# Editing a nanobody against ribosomal silencing factor RsfS

A lone phenylalanine is the only aromatic residue at this site on the bacterial ribosomal silencing factor RsfS. It sits in a loop, beside helices that mix leucines and alanines with polar and charged side chains.

The target sequence is: MDLVSNQAGLDQEAEDALSRLSPEQRSQTILSLILQELDDDKAENVVTIPLAGKSDIADAMVIASGRSQRHVAAMADKVLRRLKDAGFGRARIEGKTACDWVLIDAEDVIVHLFRPEVRDFYNLERVWSEAAHAPAKPDA

The starting binder, a 113-residue nanobody, is: QVQLQESGGGLVQPGGSLRLSCAASGTISRSFYMGWYRQAPGKERELVASIFVNDITGYAESVEGRFTISRDNVKNTLYLQMNSLKPEDTAMYYCRDGRTGSWGQGTQVTVSS

Predicted complex (target, then binder):
């Protein structure tokens, strides 16, 4: 792979500014970046579950659907690219090969991208929604 | 490559106000970070104000409450409203787009009686 000179993460000045944010502001900023990218990519049924104070795995969990395996893969790639460009190069991606369920671990935020039938089978948002706040009625 | 052009500087009396503009040659709505910096003669460049993709802002302690950063994503322009100016605010002011790391040419602000 040939790296071009325009491939840089967040520069030092921006990293300094980011370090001045509170942990909550930093997590909100990362979450906003992810949600903006998913919206641009036409992700379906996007759900955000706040986890701060409820679980130590992340401050928030995002669950979204893609129309096809190819759509799920493309969204995952774009989210990961955007995170790396913003200085979050430790983000990791799992499940890419089959693309029925892709996980992006962005430390403060965890993203699950699913094909819809796989999403219904695992039902992560119901489990985590009951843990995080007042229960929603998904069969209403 | 994104080009940045600062304007709006000038000579102003202590207690006065100025509004700086930073016109970008490209779209800034997706910029994770933009910021204003300043450099006084003989001193290092320092961060003055920052704005993130979700419009969360940050300020250097020396300017908080007096300066306001904002942006217009339609005009692709970043602003710095500077009120209650002091002689120690005298510096060359620069804007920056963290996506590309580009520096503008700067605009001089001089606060003198």
């Amino acid at each position: 792979m040939d790296l071009v000179s325009n491939q840089a993460g967040l520069d030092q000045e921006a990293e300094d500014a980011l370090s001045r944010l509170s942990p909550e502001q930093r997590s909100q900023t990362i979450l906003s970046l992810i949600l903006q990218e998913l919206d641009d990519d036409k992700a379906e049924n996007v759900v955000t579950i706040p986890l701060a104070g409820k679980s130590d795995i992340a401050d928030a969990m995002v669950i979204a659907s893609g129309r096809s395996q190819r759509h799920v893969a493309a969204m995952a790639d774009k989210v990961l690219r955007r995170l790396k460009d913003a200085g979050f190069g430790r983000a990791r991606i799992e499940g890419k090969t089959a693309c029925d369920w892709v996980l992006i671990d962005a430390e403060d935020v965890i993203v699950h991208l699913f094909r819809p039938e796989v999403r219904d089978f695992y039902n992560l948002e119901r489990v985590w929604s009951e843990a995080a706040h007042a229960p929603a009625k998904p069969d209403a | 490559q994104v080009q940045l052009q600062e304007s709006g500087g000038g000579l102003v009396q202590p207690g006065g106000s100025l509004r700086l503009s930073c016109a970008a040659s490209g779209t800034i709505s997706r910029s994770f970070y933009m910021g204003w910096y300043r450099q006084a003669p003989g001193k290092e460049r320092e961060l003055v104000a920052s704005i993130f993709v979700n419009d969360i802002t940050g300020y250097a302690e020396s300017v908080e409450g007096r300066f306001t950063i904002s942006r217009d994503n339609v005009k692709n322009t970043l602003y710095l409203q500077m009120n209650s100016l002091k002689p120690e605010d005298t510096a060359m002011y620069y804007c920056r787009d963290g996506r590309t790391g580009s520096w503008g040419q700067g605009t001089q602000v001089t606060v003198s009686s």

Numbering runs sequentially along each chain, with no antibody scheme, making that phenylalanine the target's F88. Every structure and every effect on binding here is a computational prediction, not a measurement. Each variant is built from, and compared with, the best design so far, called the reference.

## 1. F to L at position 52

After F to L at position 52, in the binding loop CDR2, the binder is predicted to hold the target more loosely than the starting design does. Neither can be placed reliably on RsfS, so contacts cannot explain the difference. The starting design remains the reference.

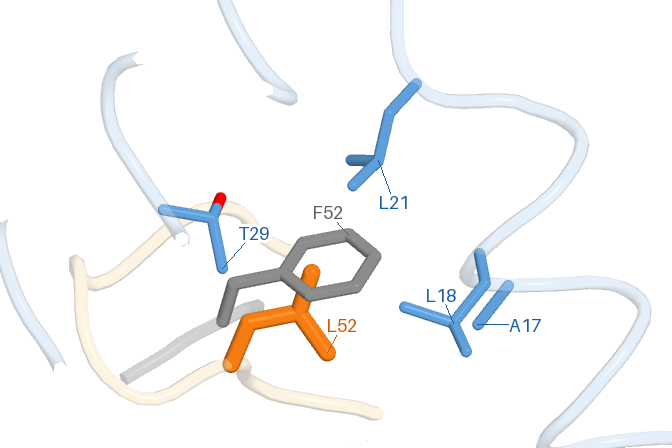
F to L at position 52, with the old side chain gray, the new one orange, and target residues A17, L18, L21 and T29 blue. Only one of the repeated predictions is pictured each time, with dashes for its possible hydrogen bonds; the text counts only contacts that most of the models share.

## 2. I to Q at position 56

Adding I to Q at position 56, in CDR2, should make binding far tighter. The previously unsettled binder now has a defined position, where Q56 lies against the target's Q25 and hydrogen bonds to it. Isoleucine's side chain cannot form that bond, so the paired amides plausibly help locate the loop. This variant becomes the reference.

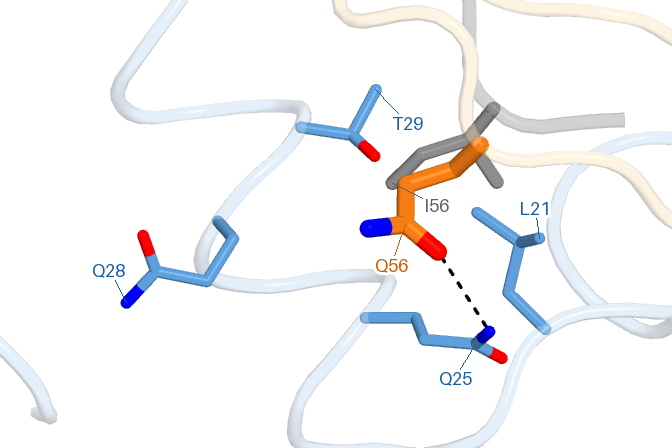
I to Q at position 56, with target residues L21, Q25, Q28 and T29.

## 3. F to N at position 52

The variant with F to N at position 52 is modelled as a severely compromised binder. In the reference, F52 rests on a largely nonpolar target patch of A17, L18, L21 and T29. With asparagine, probably too small and polar to cover it, no reliable binding arrangement emerges. F52 stays.

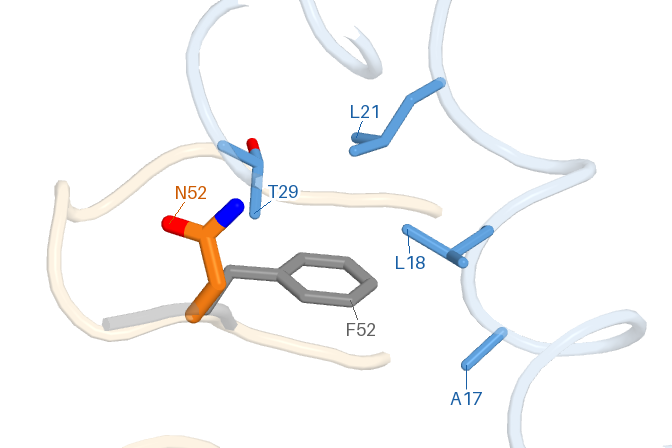
F to N at position 52, overlaid on the reference pose, with target residues A17, L18, L21 and T29.

## 4. Y to W at position 33

Under Y to W at position 33, in CDR1, predicted affinity moves upward. Tyrosine contacts the target's E13, A14 and A17 and hydrogen bonds to E13. Tryptophan keeps those neighbours but loses the bond. Its broader ring may cover the small alanines well enough to outweigh that loss. W33 joins the reference.

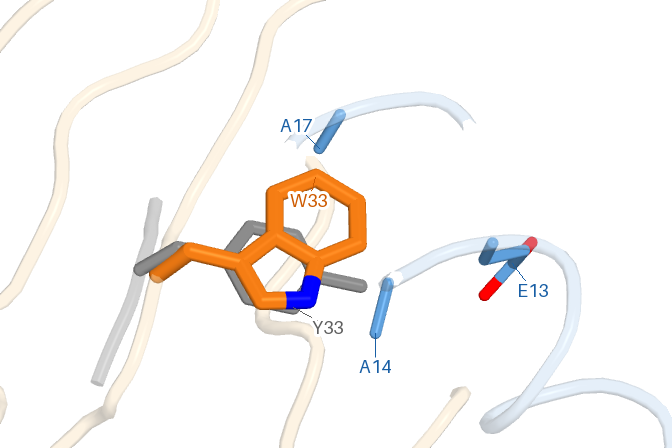
Y to W at position 33, with target residues E13, A14 and A17.

## 5. F to Y at position 32

After F to Y at position 32, in CDR1, the binder is expected to hold on far more loosely. F32 nestles among the target's L18, T29, L33, A86 and F88. Tyrosine keeps L33 and A86 but trades the rest for R82 and D85, suggesting that its hydroxyl is unwelcome in the nonpolar pocket.

Elsewhere, binder S50 gains packing with target A17, and binder T57 gains a backbone hydrogen bond to target Q25. Backbone hydrogen bonds from binder R30 to target R82 and from binder L47 to target R20 disappear. The edit is dropped.

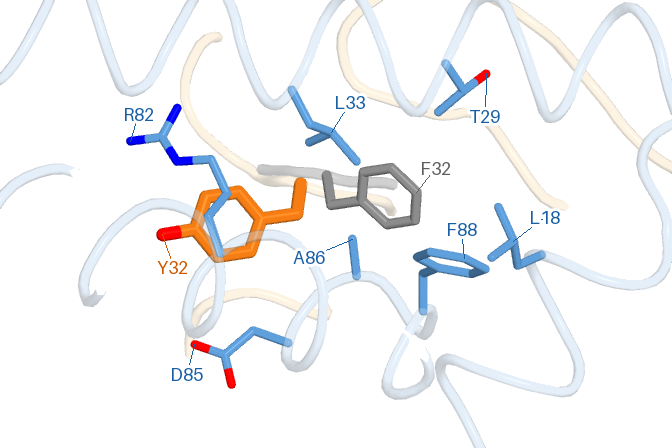
F to Y at position 32, with target residues L18, T29, L33, R82, D85, A86 and F88.

## 6. G to N at position 98

Adding G to N at position 98, in CDR3, should make binding much weaker. G98 only grazes the target's L10, yet the variant has no dependable placement. So faint a contact explains little; the loop may need glycine's small size or backbone freedom. G98 stays.

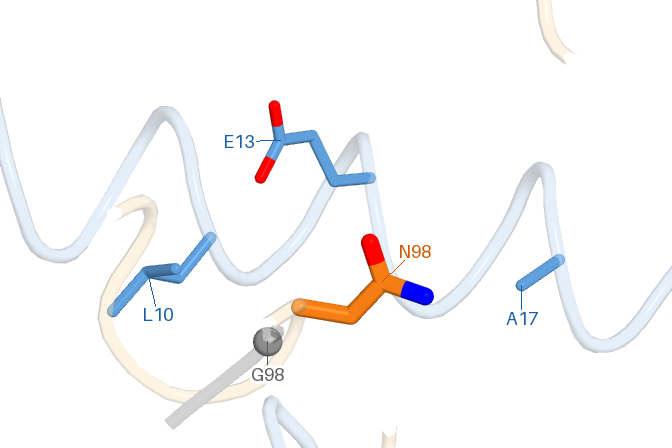
G to N at position 98, overlaid on the reference pose, with target residues L10, E13 and A17.

## 7. V to L at position 53 and R to S at position 99

The variant with V to L at position 53 and R to S at position 99 is computed to be roughly equivalent to the reference. In CDR2, leucine keeps valine's contact with target L33 and adds S32. In CDR3, serine gives up arginine's glancing contact with target L10, while framework L47 gains packing against target R20. These small changes may cancel or simply matter little. Neither edit is kept.

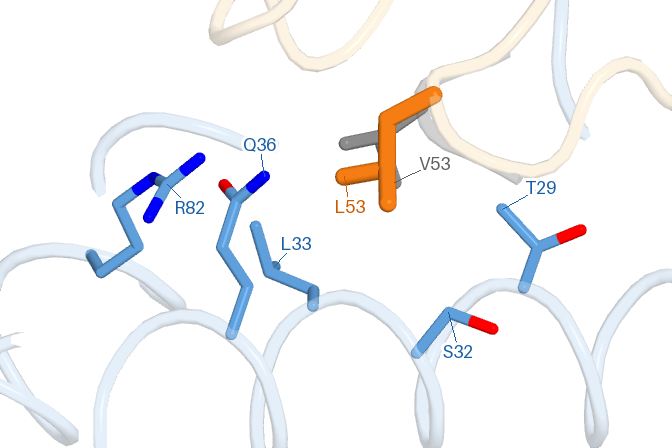
V to L at position 53, with target residues T29, S32, L33, Q36 and R82.

## 8. S to P at position 50 and T to E at position 100

Under S to P at position 50 and T to E at position 100, predicted affinity rises. In CDR2, serine only brushes the target's A17 and R20, whereas proline's nonpolar ring sits against both. Position 100, in CDR3, makes no lasting target contact before or after. The closer packing is a possible explanation, but neither edit is tested alone. Both enter the reference.

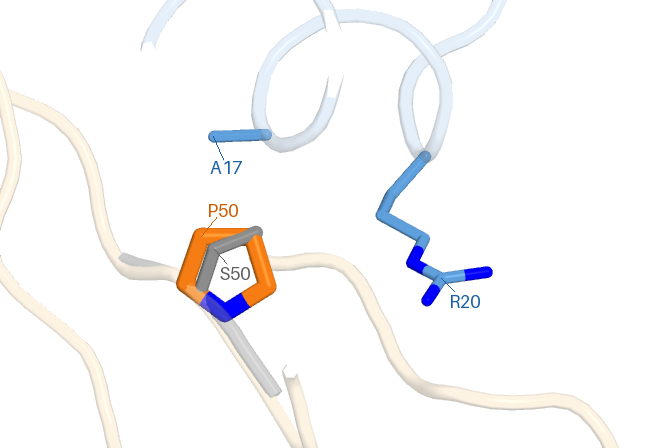
S to P at position 50, with target residues A17 and R20.

## 9. F to L at position 52 and R to L at position 96

After F to L at position 52 and R to L at position 96, the modelled hold on the target is far looser. In the reference, F52 covers its nonpolar patch, and R96 in CDR3 lies against target E13, forming a salt bridge. With both ring and charge gone, the binder finds no settled position. Either loss could be responsible, and both edits are discarded.

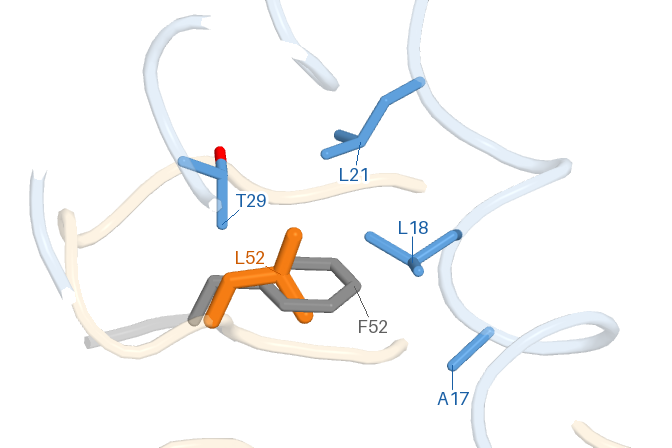
F to L at position 52, overlaid on the reference pose, with target residues A17, L18, L21 and T29.

## 10. W to N at position 33

Introducing W to N at position 33 should weaken binding greatly. W33 lies across the target's E13 and A17 in the current reference, while the variant cannot be placed with confidence. Asparagine presumably lacks the broad face that both tyrosine and tryptophan offer this helix. W33 stays.

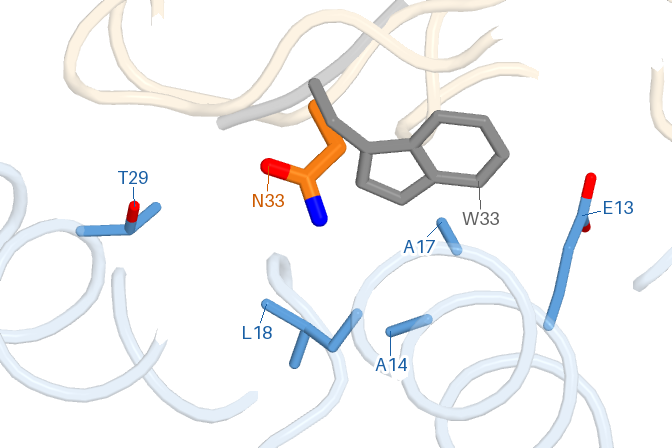
W to N at position 33, overlaid on the reference pose, with target residues E13, A14, A17, L18 and T29.

## 11. F to Y at position 52

The variant with F to Y at position 52 is predicted to be a much poorer binder. F52's packing against target A17, L18, L21 and T29 gives way to an uncertain placement. An aromatic ring alone is apparently not enough: the added hydroxyl may crowd the patch or be buried without a partner. The reference is unchanged.

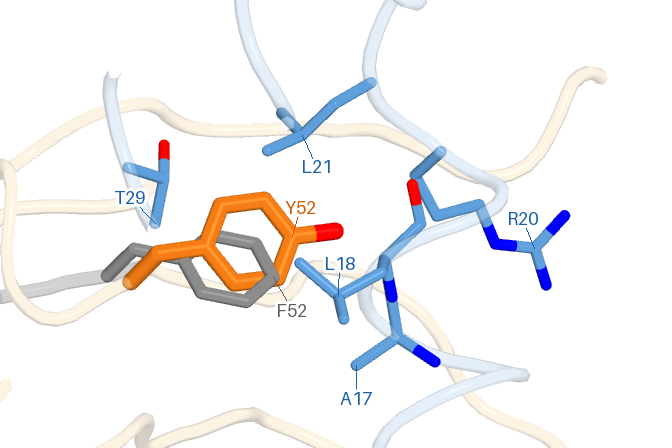
F to Y at position 52, overlaid on the reference pose, with target residues A17, L18, R20, L21 and T29.

## 12. G to E at position 58 and R to W at position 96

Under G to E at position 58 and R to W at position 96, computed affinity falls sharply. G58, in CDR2, skims the target's R20 and L21, and glutamate may not fit there despite the nearby positive charge. Tryptophan cannot replace R96's salt bridge to target E13. No clear complex emerges, the two effects cannot be separated, and neither edit is kept.

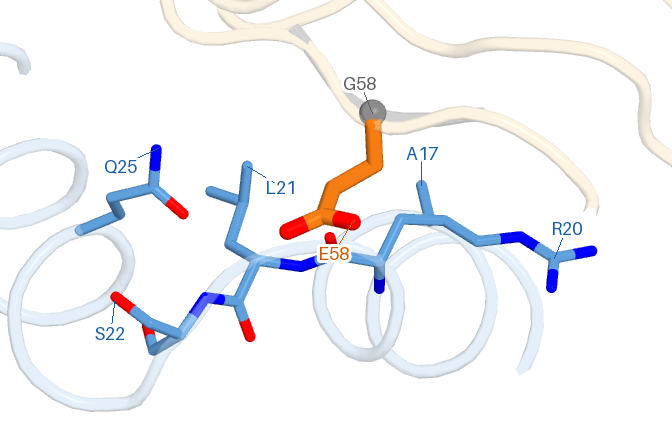
G to E at position 58, overlaid on the reference pose, with target residues A17, R20, L21, S22 and Q25.

## 13. G to D at position 101

After G to D at position 101, in CDR3, the binder is expected to hold on more loosely. Glycine lightly touches the target's L3 and V4, whereas aspartate hydrogen bonds to its S5. The new bond may not repay the cost of restricting the loop or placing a charge near nonpolar residues. G101 stays.

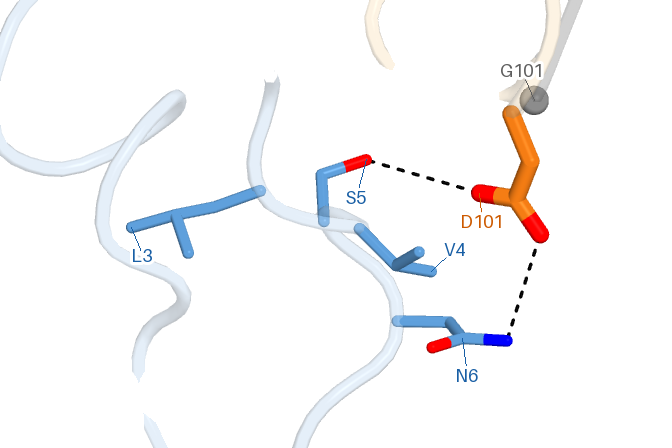
G to D at position 101, with target residues L3, V4, S5 and N6.

## 14. R to N at position 96 and G to Y at position 101

Adding R to N at position 96 and G to Y at position 101 should make binding far weaker. Neutral asparagine cannot form the salt bridge to target E13, and tyrosine adds bulk where glycine just reaches target L3 and V4. Either could explain why the binder loses its defined position. Both edits are dropped.

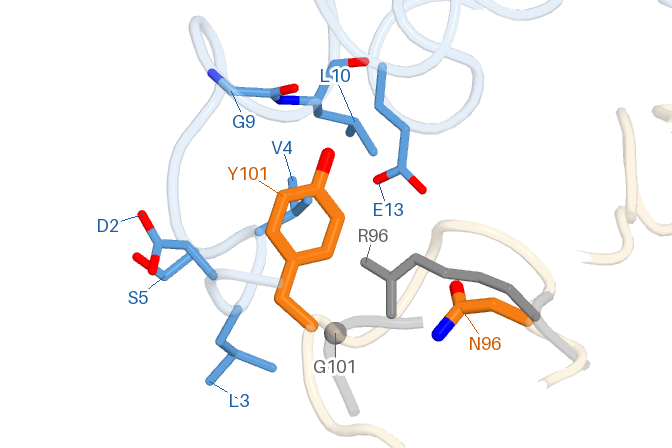
R to N at position 96 and G to Y at position 101, overlaid on the reference pose, with target residues including L3, V4, L10 and E13.

## 15. W to K at position 33 and F to I at position 52

The variant with W to K at position 33 and F to I at position 52 is modelled as a badly compromised binder. It removes rings that together cover target E13, A17, L18, L21 and T29, and no trustworthy arrangement remains. Lysine could in principle pair with E13, and isoleucine is still nonpolar, but together they seem unable to replace the flat rings. Neither is kept.

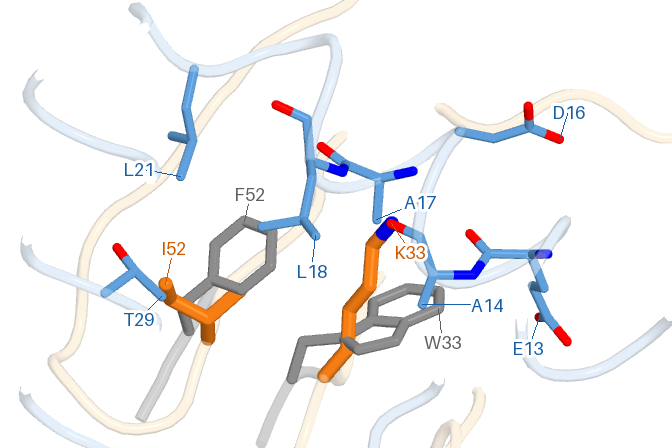
W to K at position 33 and F to I at position 52, overlaid on the reference pose, with target residues including E13, A17, L18, L21 and T29.

## 16. G to L at position 58

Under G to L at position 58, predicted affinity drops steeply. Glycine's light contact with target R20 and L21 gives way to an unresolved placement. As with glutamate earlier, there may be too little room for a side chain, or the backbone may need glycine. G58 stays.

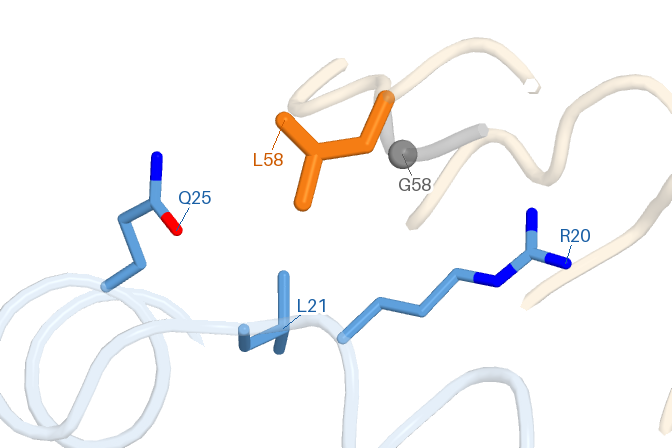
G to L at position 58, with target residues R20, L21 and Q25.

## The resulting design

The best design is variant 8, with a confidently modelled interface and far better predicted binding than the start. It carries Y to W at position 33, S to P at position 50, I to Q at position 56 and T to E at position 100.

Its sequence is: QVQLQESGGGLVQPGGSLRLSCAASGTISRSFWMGWYRQAPGKERELVAPIFVNDQTGYAESVEGRFTISRDNVKNTLYLQMNSLKPEDTAMYYCRDGREGSWGQGTQVTVSS

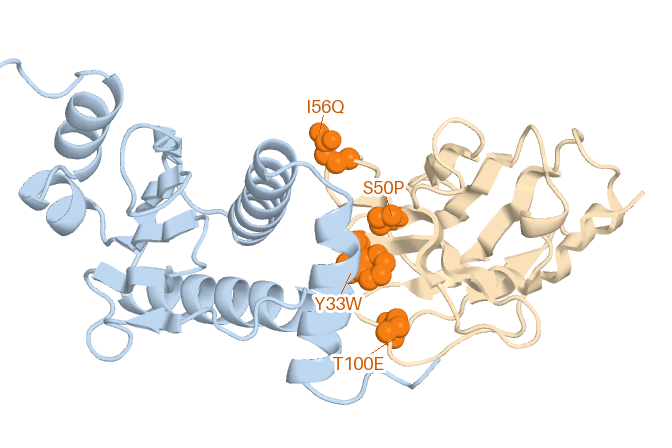
The whole final complex, with the target pale blue, the binder pale orange and the side chains that differ from the start as orange spheres.

## What RsfS wants from a binder

The predictions favor an aromatic core on the binder: phenylalanine at 32 in the pocket beside target F88, phenylalanine at 52 on the patch around target L18 and L21, and tryptophan at 33 over target E13 and A17. Alongside it, they favor glutamine at 56 to hydrogen bond with target Q25. Proline at 50 and glutamate at 100 are supported only as a pair. Arginine at 96, salt-bridged to target E13, appears worth keeping, although it is never replaced alone.

The final model also shows binder R30 forming salt bridges with target E37 and D40, and binder Y37 and N54 hydrogen bonding to target E13 and T29, respectively. No edit probes these positions.

The predictions disfavor an added hydroxyl at 32 or 52, nonaromatic replacements at 33 or 52, and the larger side chains tried in place of glycine at 58, 98 and 101.